The binder covers a patch of strands and loops on a DUF6984 domain-containing protein from Segatella oulorum. The strands present aromatic and acidic side chains, and the surrounding loops add a mix of aliphatic, polar and charged ones.

Target sequence: MRSNRKLFKGEIDLIEYLAAEAGYPLHKGWNETIRAYPITKDRIGTIALLINGDKVNLQQESFDIASCKFIDEDNVEVVAYLLVDMNKILCELDLWKVDDSPIIKIPSKEYFNKVPLIE

Starting binder, a 70-residue minibinder: MSILEDIETFLNSLPKFFDDMEDFGKDYEEENKDDMSEEEAGEIIAEFVKKRFEKTVKYFLEYLKWRLAQ

Structure prediction before any mutation:
Amino acid sequence: MRSNRKLFKGEIDLIEYLAAEAGYPLHKGWNETIRAYPITKDRIGTIALLINGDKVNLQQESFDIASCKFIDEDNVEVVAYLLVDMNKILCELDLWKVDDSPIIKIPSKEYFNKVPLIE
Amino acid sequence: MSILEDIETFLNSLPKFFDDMEDFGKDYEEENKDDMSEEEAGEIIAEFVKKRFEKTVKYFLEYLKWRLAQ
Repeated sequence: MRSNRKLFKGEIDLIEYLAAEAGYPLHKGWNETIRAYPITKDRIGTIALLINGDKVNLQQESFDIASCKFIDEDNVEVVAYLLVDMNKILCELDLWKVDDSPIIKIPSKEYFNKVPLIE
Repeated sequence: MSILEDIETFLNSLPKFFDDMEDFGKDYEEENKDDMSEEEAGEIIAEFVKKRFEKTVKYFLEYLKWRLAQ
């Protein structure tokens, strides 16, 4: 059984950065009821965003609204994508690293660089 | 790093990708065993894995695009 958890500080920072890039408003306390549901076994990796104990929905369509990048402590780039569902509700933070090595640390916000969505 | 090395790195990442998807599918099936048949869960998991694989290939192609533009 896979368990969900509260968002890490770095995940909160990424979502806030990406939401701002997308013009997606976040209300005060937006993360208090959202739980991270890990998609991979990595400590830091792709997570589904679940509201108020909802079960993960694998059939929900999702859509990228913003992306950014940062350099991990091993000097490998990580790209982060923020996704919403068909109702424009946050549903996923997707982290991609080309060599799929473990992501070591999400840095502070000043090290994020925006990446335009290409499609 | 060369484009060939980038491709090799990406291909070498795929075993972990599919291992992660297998583990996720097992947990999904267990969490939903009272709500759907094993066959229903398997179909949903397969479609999910297919879509995620397509996305990771798309991300890699975007990564190559950036490498070539530098």

The binder's first helix runs from the target's Asp99 and Asp100, past Ile39, to Met1 and Arg2. Its second helix crosses the target's Leu58, Glu92, Asp94 and Trp96. All structures and outcomes described here come from prediction, and none from experiment. Each variant is built on the running best and compared with it, and substitutions always refer to binder residues.

Glu62Asp leaves computed binding about where it was. This second-helix residue lies against the target's Ile118 at either length, so shortening the acid appears to cost little. The starting design remains the running best.

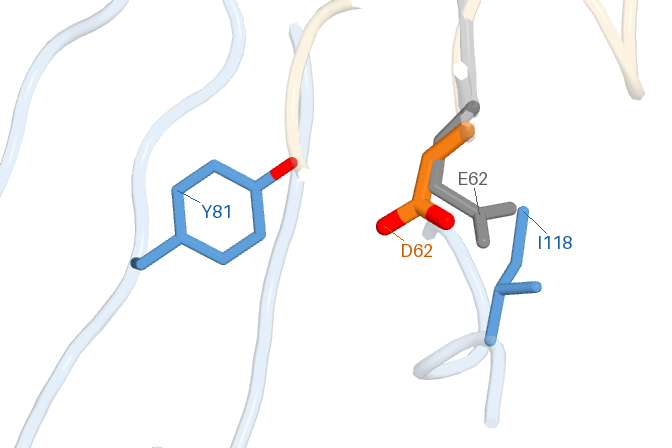
Glu62Asp beside the target's Tyr81 and Ile118, with the old side chain in gray, the new one in orange and target residues in blue. The close-ups each come from a single predicted structure, whose polar contacts are dashed; some don't hold up in repeat predictions, and the text doesn't count them.

Arg67Lys outperforms the starting design in silico and becomes the running best. Neither side chain, near the end of the second helix, makes a lasting contact with the target. The neighbouring binder residue Trp66 gains packing against the target's Pro116, so the benefit may be indirect.

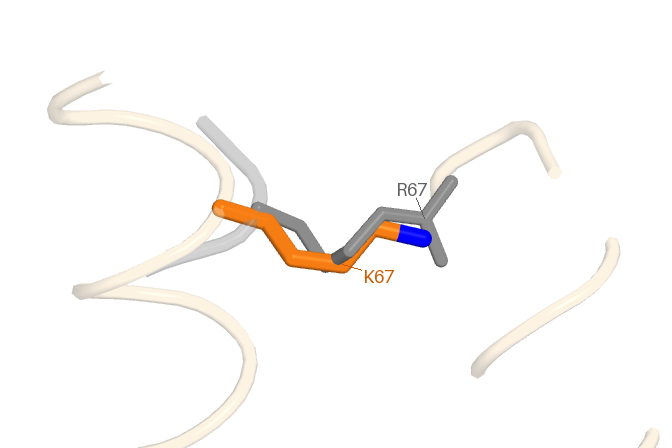
Arg67Lys, with no target residue close enough to be drawn.

With Asp20Asn, the modelled interaction gets weaker. In the first helix, Asp20 rests on the target's Thr40, close to the like charges of Asp42 and Asp100. Asparagine removes that charge but only grazes the target's Arg2, Thr40 and Lys41, and the binder's Lys16 loses its salt bridge to Asp100. The lost contacts seem to outweigh any relief from repulsion.

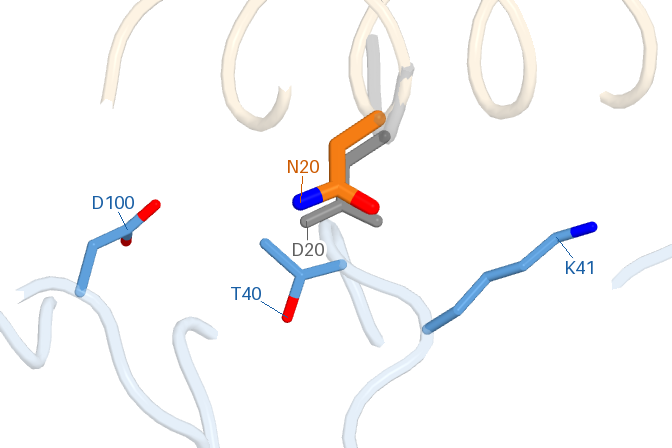
Asp20Asn near the target's Thr40, Lys41 and Asp100.

Phe48Ile makes no clear difference to predicted binding. The second-helix ring touches the target's Ile39 and Leu58, whereas isoleucine touches Leu58 and Gln59. The binder gains hydrogen bonds to the target's Gln59 and Ser62 but loses packing from its own Phe24 and Tyr28, possibly an even trade. Phe48 stays.

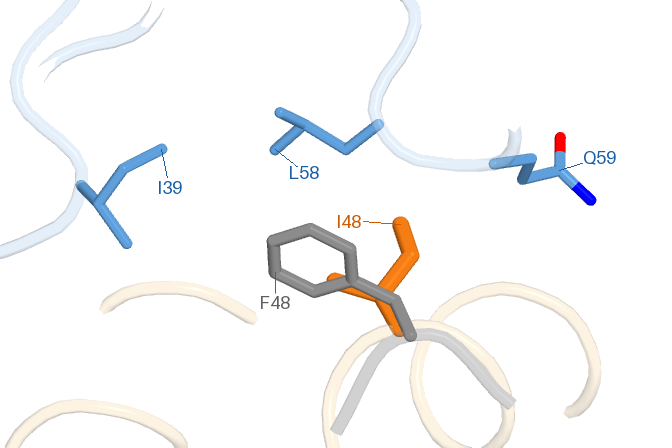
Phe48Ile with the target's Ile39, Leu58 and Gln59.

Asp20Asn/Met21Lys is a much poorer predicted binder. Asn20 again gives up the packing on the target's Thr40, while position 21 only brushes the target's Ile39 with either side chain. The binder's Thr9, Phe10 and Ser13 lose contacts with the target's Val98, Trp96 and Asp99, respectively. The drop exceeds that of Asp20Asn alone, perhaps because a charge is unwelcome beside a hydrophobic residue.

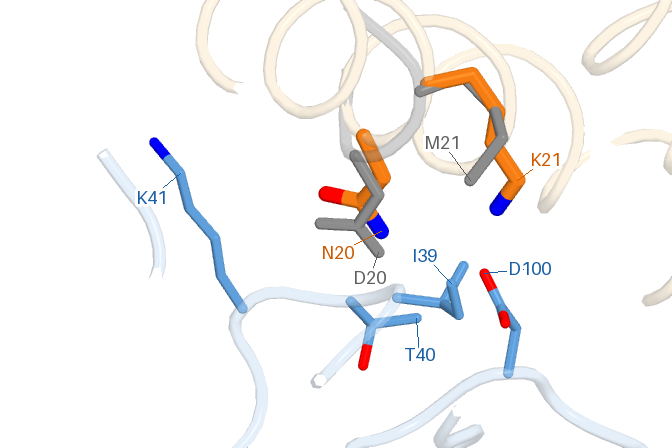
Asp20Asn/Met21Lys near the target's Ile39, Thr40, Lys41 and Asp100.

Computed binding goes down with Phe60Asp. The phenylalanine, on the second helix, covers the target's Trp96 and Val98, while aspartate hardly reaches Trp96. The same contacts from the binder's Thr9, Phe10 and Ser13 disappear. A short, charged side chain is probably a poor cover for this nonpolar surface.

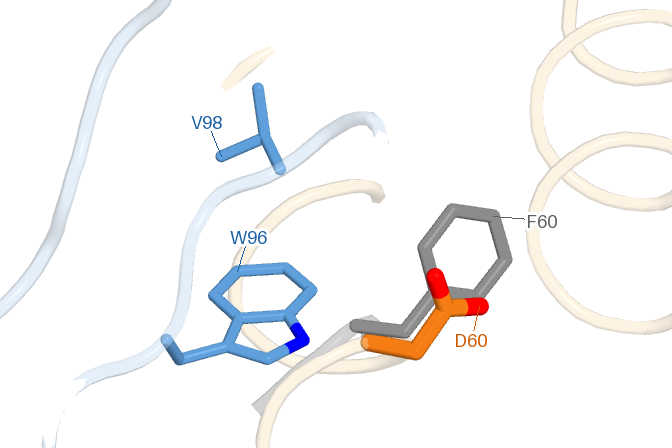
Phe60Asp against the target's Trp96 and Val98.

Asp20Thr/Tyr59Arg is predicted to bind better and takes over as the running best. Threonine keeps the packing on the target's Thr40 without a negative charge. On the second helix, Tyr59 lies against the target's Tyr81, Asp94 and Trp96 and hydrogen-bonds to Asp94. Arginine retains both aromatic contacts and forms salt bridges to the target's Asp64 and Asp94. Its long, positively charged side chain plausibly suits a site where rings and acids meet, although this variant cannot divide the credit between the substitutions.

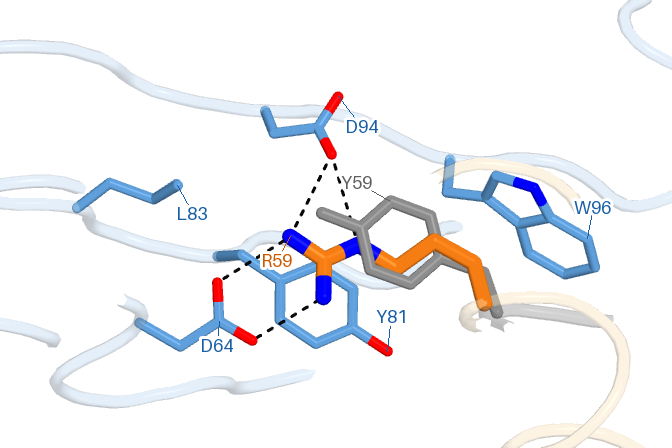
Tyr59Arg among the target's Asp64, Tyr81, Leu83, Asp94 and Trp96.

Glu62Arg underperforms in silico. In the running best, Glu62 hydrogen-bonds to the target's Tyr81 and touches Ile118, despite sitting near the like charge of Asp64. Arginine trades those contacts for a salt bridge to Asp64, a hydrogen bond to the Pro116 backbone and packing on Leu117. The binder's Thr9, Phe10 and Ser13 lose contacts too, so an attractive local charge pair may come at the expense of the wider fit.

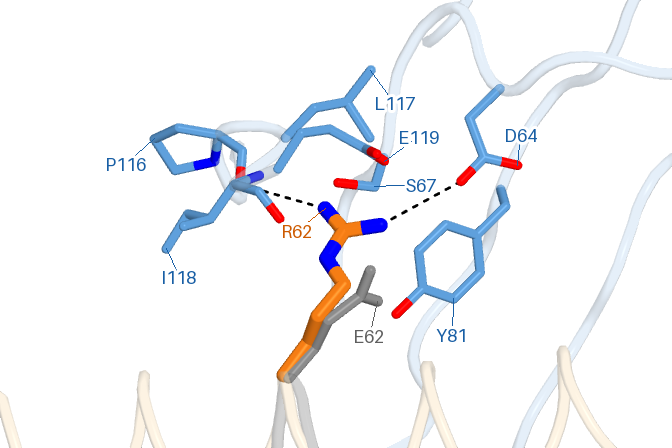
Glu62Arg near the target's Asp64, Tyr81, Pro116, Leu117 and Ile118.

Ser13Tyr sharply weakens the modelled interaction. The small first-helix serine sits against the target's Asp99, whereas tyrosine lies on Asp100. The binder's Lys16 regains a salt bridge to Asp100 but stops packing on it, and its Thr9 and Phe10 lose the target's Val98 and Trp96. The ring is probably too bulky to let the helix settle against this loop.

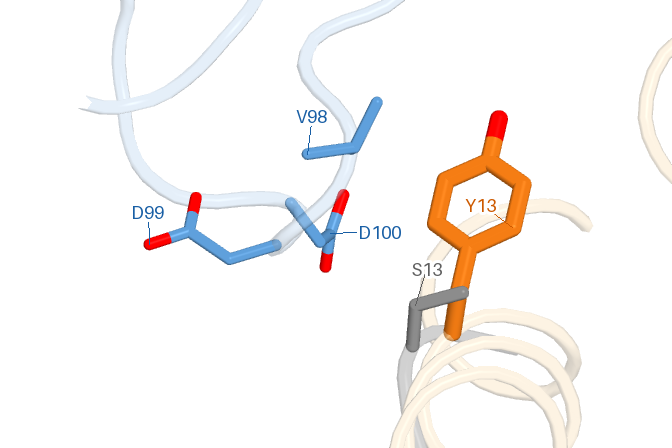
Ser13Tyr beside the target's Val98, Asp99 and Asp100.

For Lys16Gln, predicted binding is essentially unchanged. The first-helix lysine forms a salt bridge to the target's Asp42 and a hydrogen bond to the Asp100 backbone. Glutamine loses the bridge but bonds to both the backbone and the side chain of Asp100, which may compensate. The running best keeps Lys16.

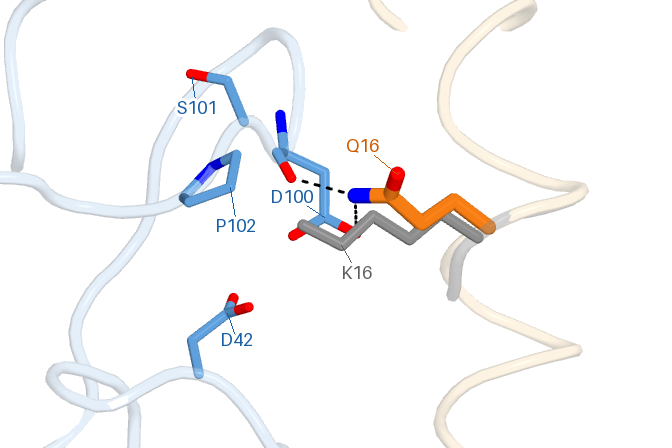
Lys16Gln with the target's Asp42, Asp100, Ser101 and Pro102.

Lys55Arg performs about as well as the running best in silico and is not adopted. On the second helix, lysine pairs with the target's Glu92, and arginine reaches both Glu92 and Asp94. Meanwhile the binder's Arg52 loses its bridge to Asp94 and its Lys58 loses one to the target's Asp64. Salt bridges appear to be redistributed with no net benefit.

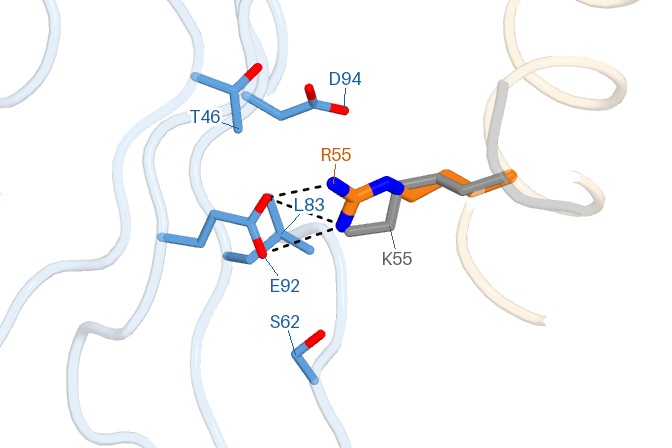
Lys55Arg near the target's Ser62, Leu83, Glu92 and Asp94.

Ser13Met/Phe24Thr is predicted to bind far worse. Methionine, like tyrosine, shifts position 13 from the target's Asp99 to Asp100. Further along the first helix, Phe24 nestles among the target's Arg2, Tyr37, Ile39 and Leu58. Threonine hydrogen-bonds to Arg2 and the Ile39 backbone, but of that packing it keeps only Arg2. Crowding at one site and lost hydrophobic contact at the other could each contribute.

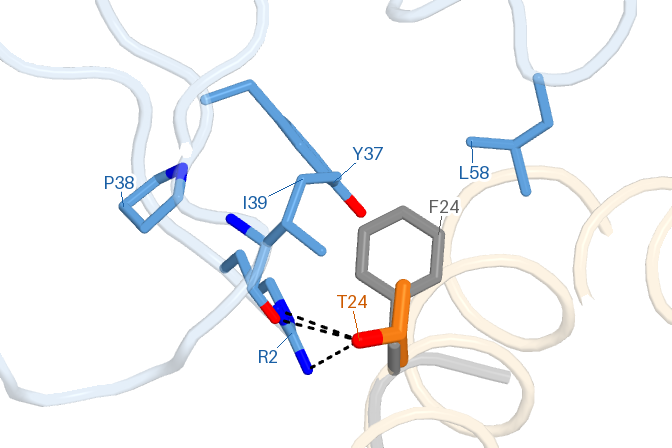
Phe24Thr among the target's Arg2, Tyr37, Pro38, Ile39 and Leu58.

Asn12Gly/Thr20Asp has little effect on computed binding, and the running best stands. Position 12 has no persistent target contact before or after. Asp20 touches the target's Thr40 as threonine does, though it returns a negative charge near Asp100. This tolerance suggests that Arg59 supplies much of the earlier gain, with the caveat that Gly12 is also present.

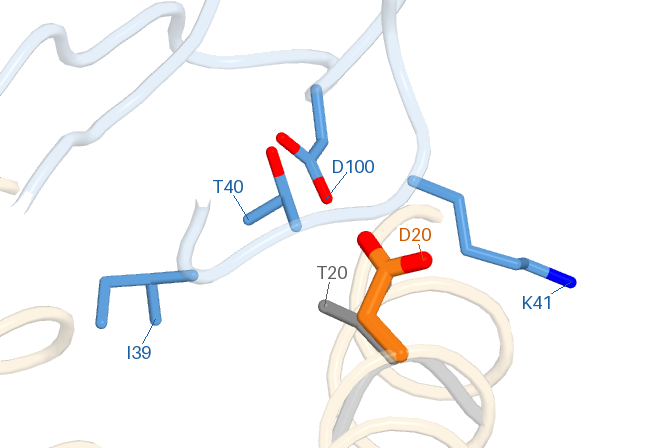
Thr20Asp near the target's Ile39, Thr40, Lys41 and Asp100.

With Asp27Phe/Glu31Pro, computed binding falls steeply. Both first-helix acids face the target's N-terminus. Phenylalanine still lies on the target's Met1 and Arg2 but cannot make the salt bridge from Asp27 to Arg2. Proline loses all of Glu31's contacts: packing on the target's Met1 and Tyr37, and hydrogen bonds to Tyr37 and the Arg2 backbone. It may also distort the helix, though the two substitutions' effects cannot be separated.

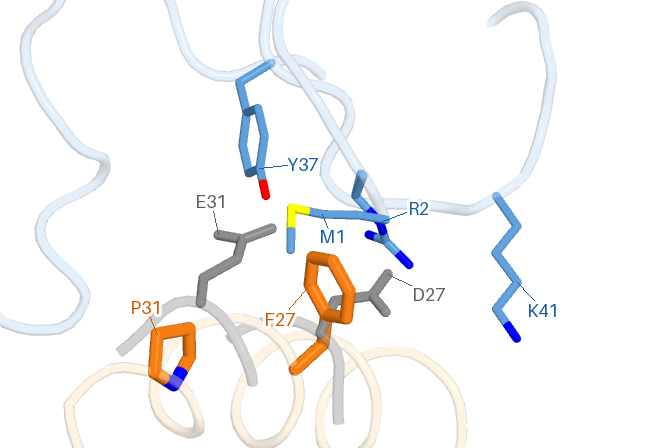
Asp27Phe/Glu31Pro facing the target's Met1, Arg2, Tyr37 and Lys41.

Phe24Tyr/Ile44Thr is a poorer predicted binder. Tyrosine touches the same four target residues as Phe24, and threonine, on the second helix, keeps Ile44's contacts with the target's Leu58 and Gln59. The unchanged partners do not explain the result. Each substitution brings a hydroxyl to a largely nonpolar area, which may be costly, and the binder's Thr9, Phe10 and Ser13 again lose contacts.

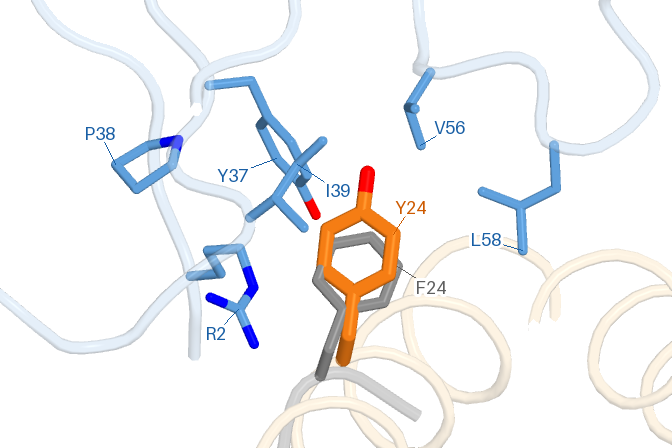
Phe24Tyr with the target's Arg2, Tyr37, Ile39, Val56 and Leu58.

Met21Ile/Phe24Met lowers computed binding. Position 21 remains at the fringe of the target's Ile39. Met24 reaches the target's Arg2, Ile39 and Leu58 but not Tyr37. A flexible chain may fill this site less well than a phenyl ring, although an effect of Ile21 cannot be excluded.

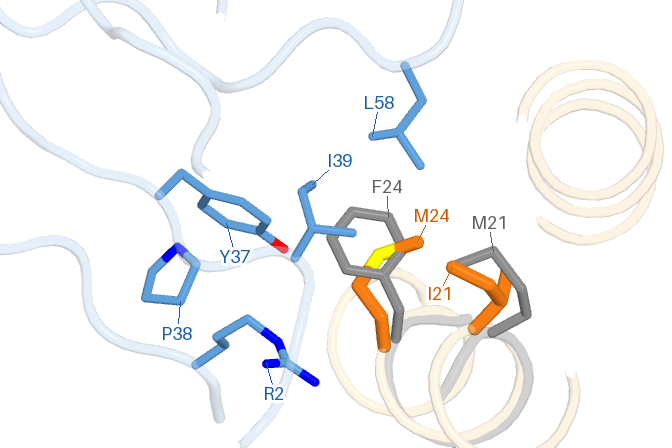
Met21Ile/Phe24Met near the target's Arg2, Tyr37, Ile39 and Leu58.

Glu30Arg/Lys55Gln neither strengthens nor weakens the modelled interaction appreciably. In the first helix, Glu30 rests on the target's Met1, which arginine scarcely meets. Gln55 replaces the salt bridge to the target's Glu92 with hydrogen bonds to Glu92 and Asp94, so a neutral donor seems adequate here. Neither substitution is carried forward.

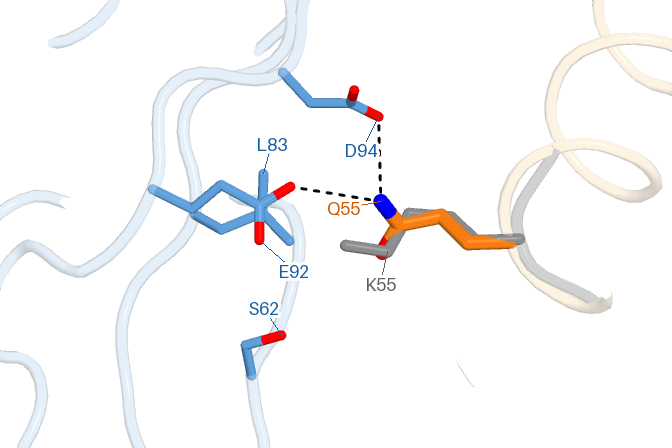
Lys55Gln beside the target's Ser62, Leu83, Glu92 and Asp94.

Thr20Glu/Lys55Leu is also level with the running best in silico and is set aside. Glutamate packs on the target's Thr40 and Lys41 and hydrogen-bonds to the Lys41 backbone, while approaching the like charges of Asp42 and Asp100. Leucine makes only glancing contact with the target's Glu92 and Asp94. Either the effects offset each other or the salt bridge from position 55 matters little.

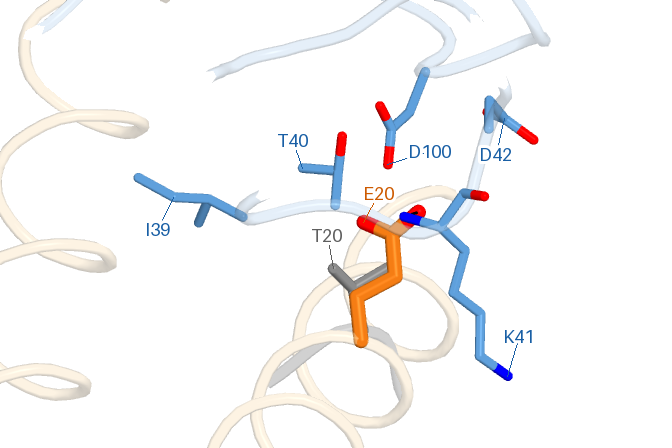
Thr20Glu near the target's Ile39, Thr40, Lys41, Asp42 and Asp100.

The best design overall carries Asp20Thr/Tyr59Arg/Arg67Lys. It is predicted to bind better than the starting design, and its interface is modelled with confidence.

Final binder: MSILEDIETFLNSLPKFFDTMEDFGKDYEEENKDDMSEEEAGEIIAEFVKKRFEKTVKRFLEYLKWKLAQ

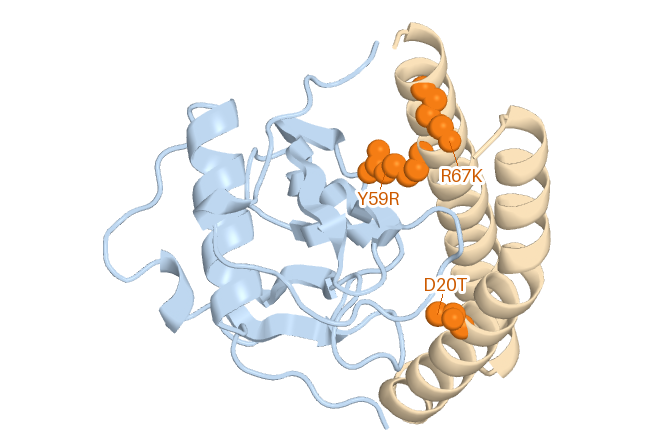
The whole final complex, with the target in pale blue, the binder in pale orange and the side chains that differ from the start as orange spheres.

Against this target, the predictions favor a binder that covers two hydrophobic areas. The binder's Phe60 lies over the target's Trp96 and Val98, and its Phe24 sits among Arg2, Tyr37, Ile39 and Leu58. Every variant replacing either ring is predicted to bind worse, although Phe24 is only changed alongside another residue. Between these areas, the favored design has arginine at position 59, packing on the target's Tyr81 and Trp96 while pairing with Asp64 and Asp94.

At the edges, the predictions favor a small residue at binder position 13 and the acidic pair at 27 and 31, facing the target's Met1, Arg2 and Tyr37. Position 20 does best with a side chain that stays against the target's Thr40, whether neutral or acidic. Lysine is preferred to arginine at 67, for no direct interfacial reason, while positions 16, 48 and 55 tolerate the alternatives tried.

The changes to avoid, on these predictions, are bulk at 13, asparagine at 20, a short acid at 60, arginine at 62 and the paired loss of the acids at 27 and 31. Many weaker variants lose the contacts of the binder's Thr9 and Phe10 with the target's Val98 and Trp96, so a new local bond is best judged by whether the rest of the interface stays seated.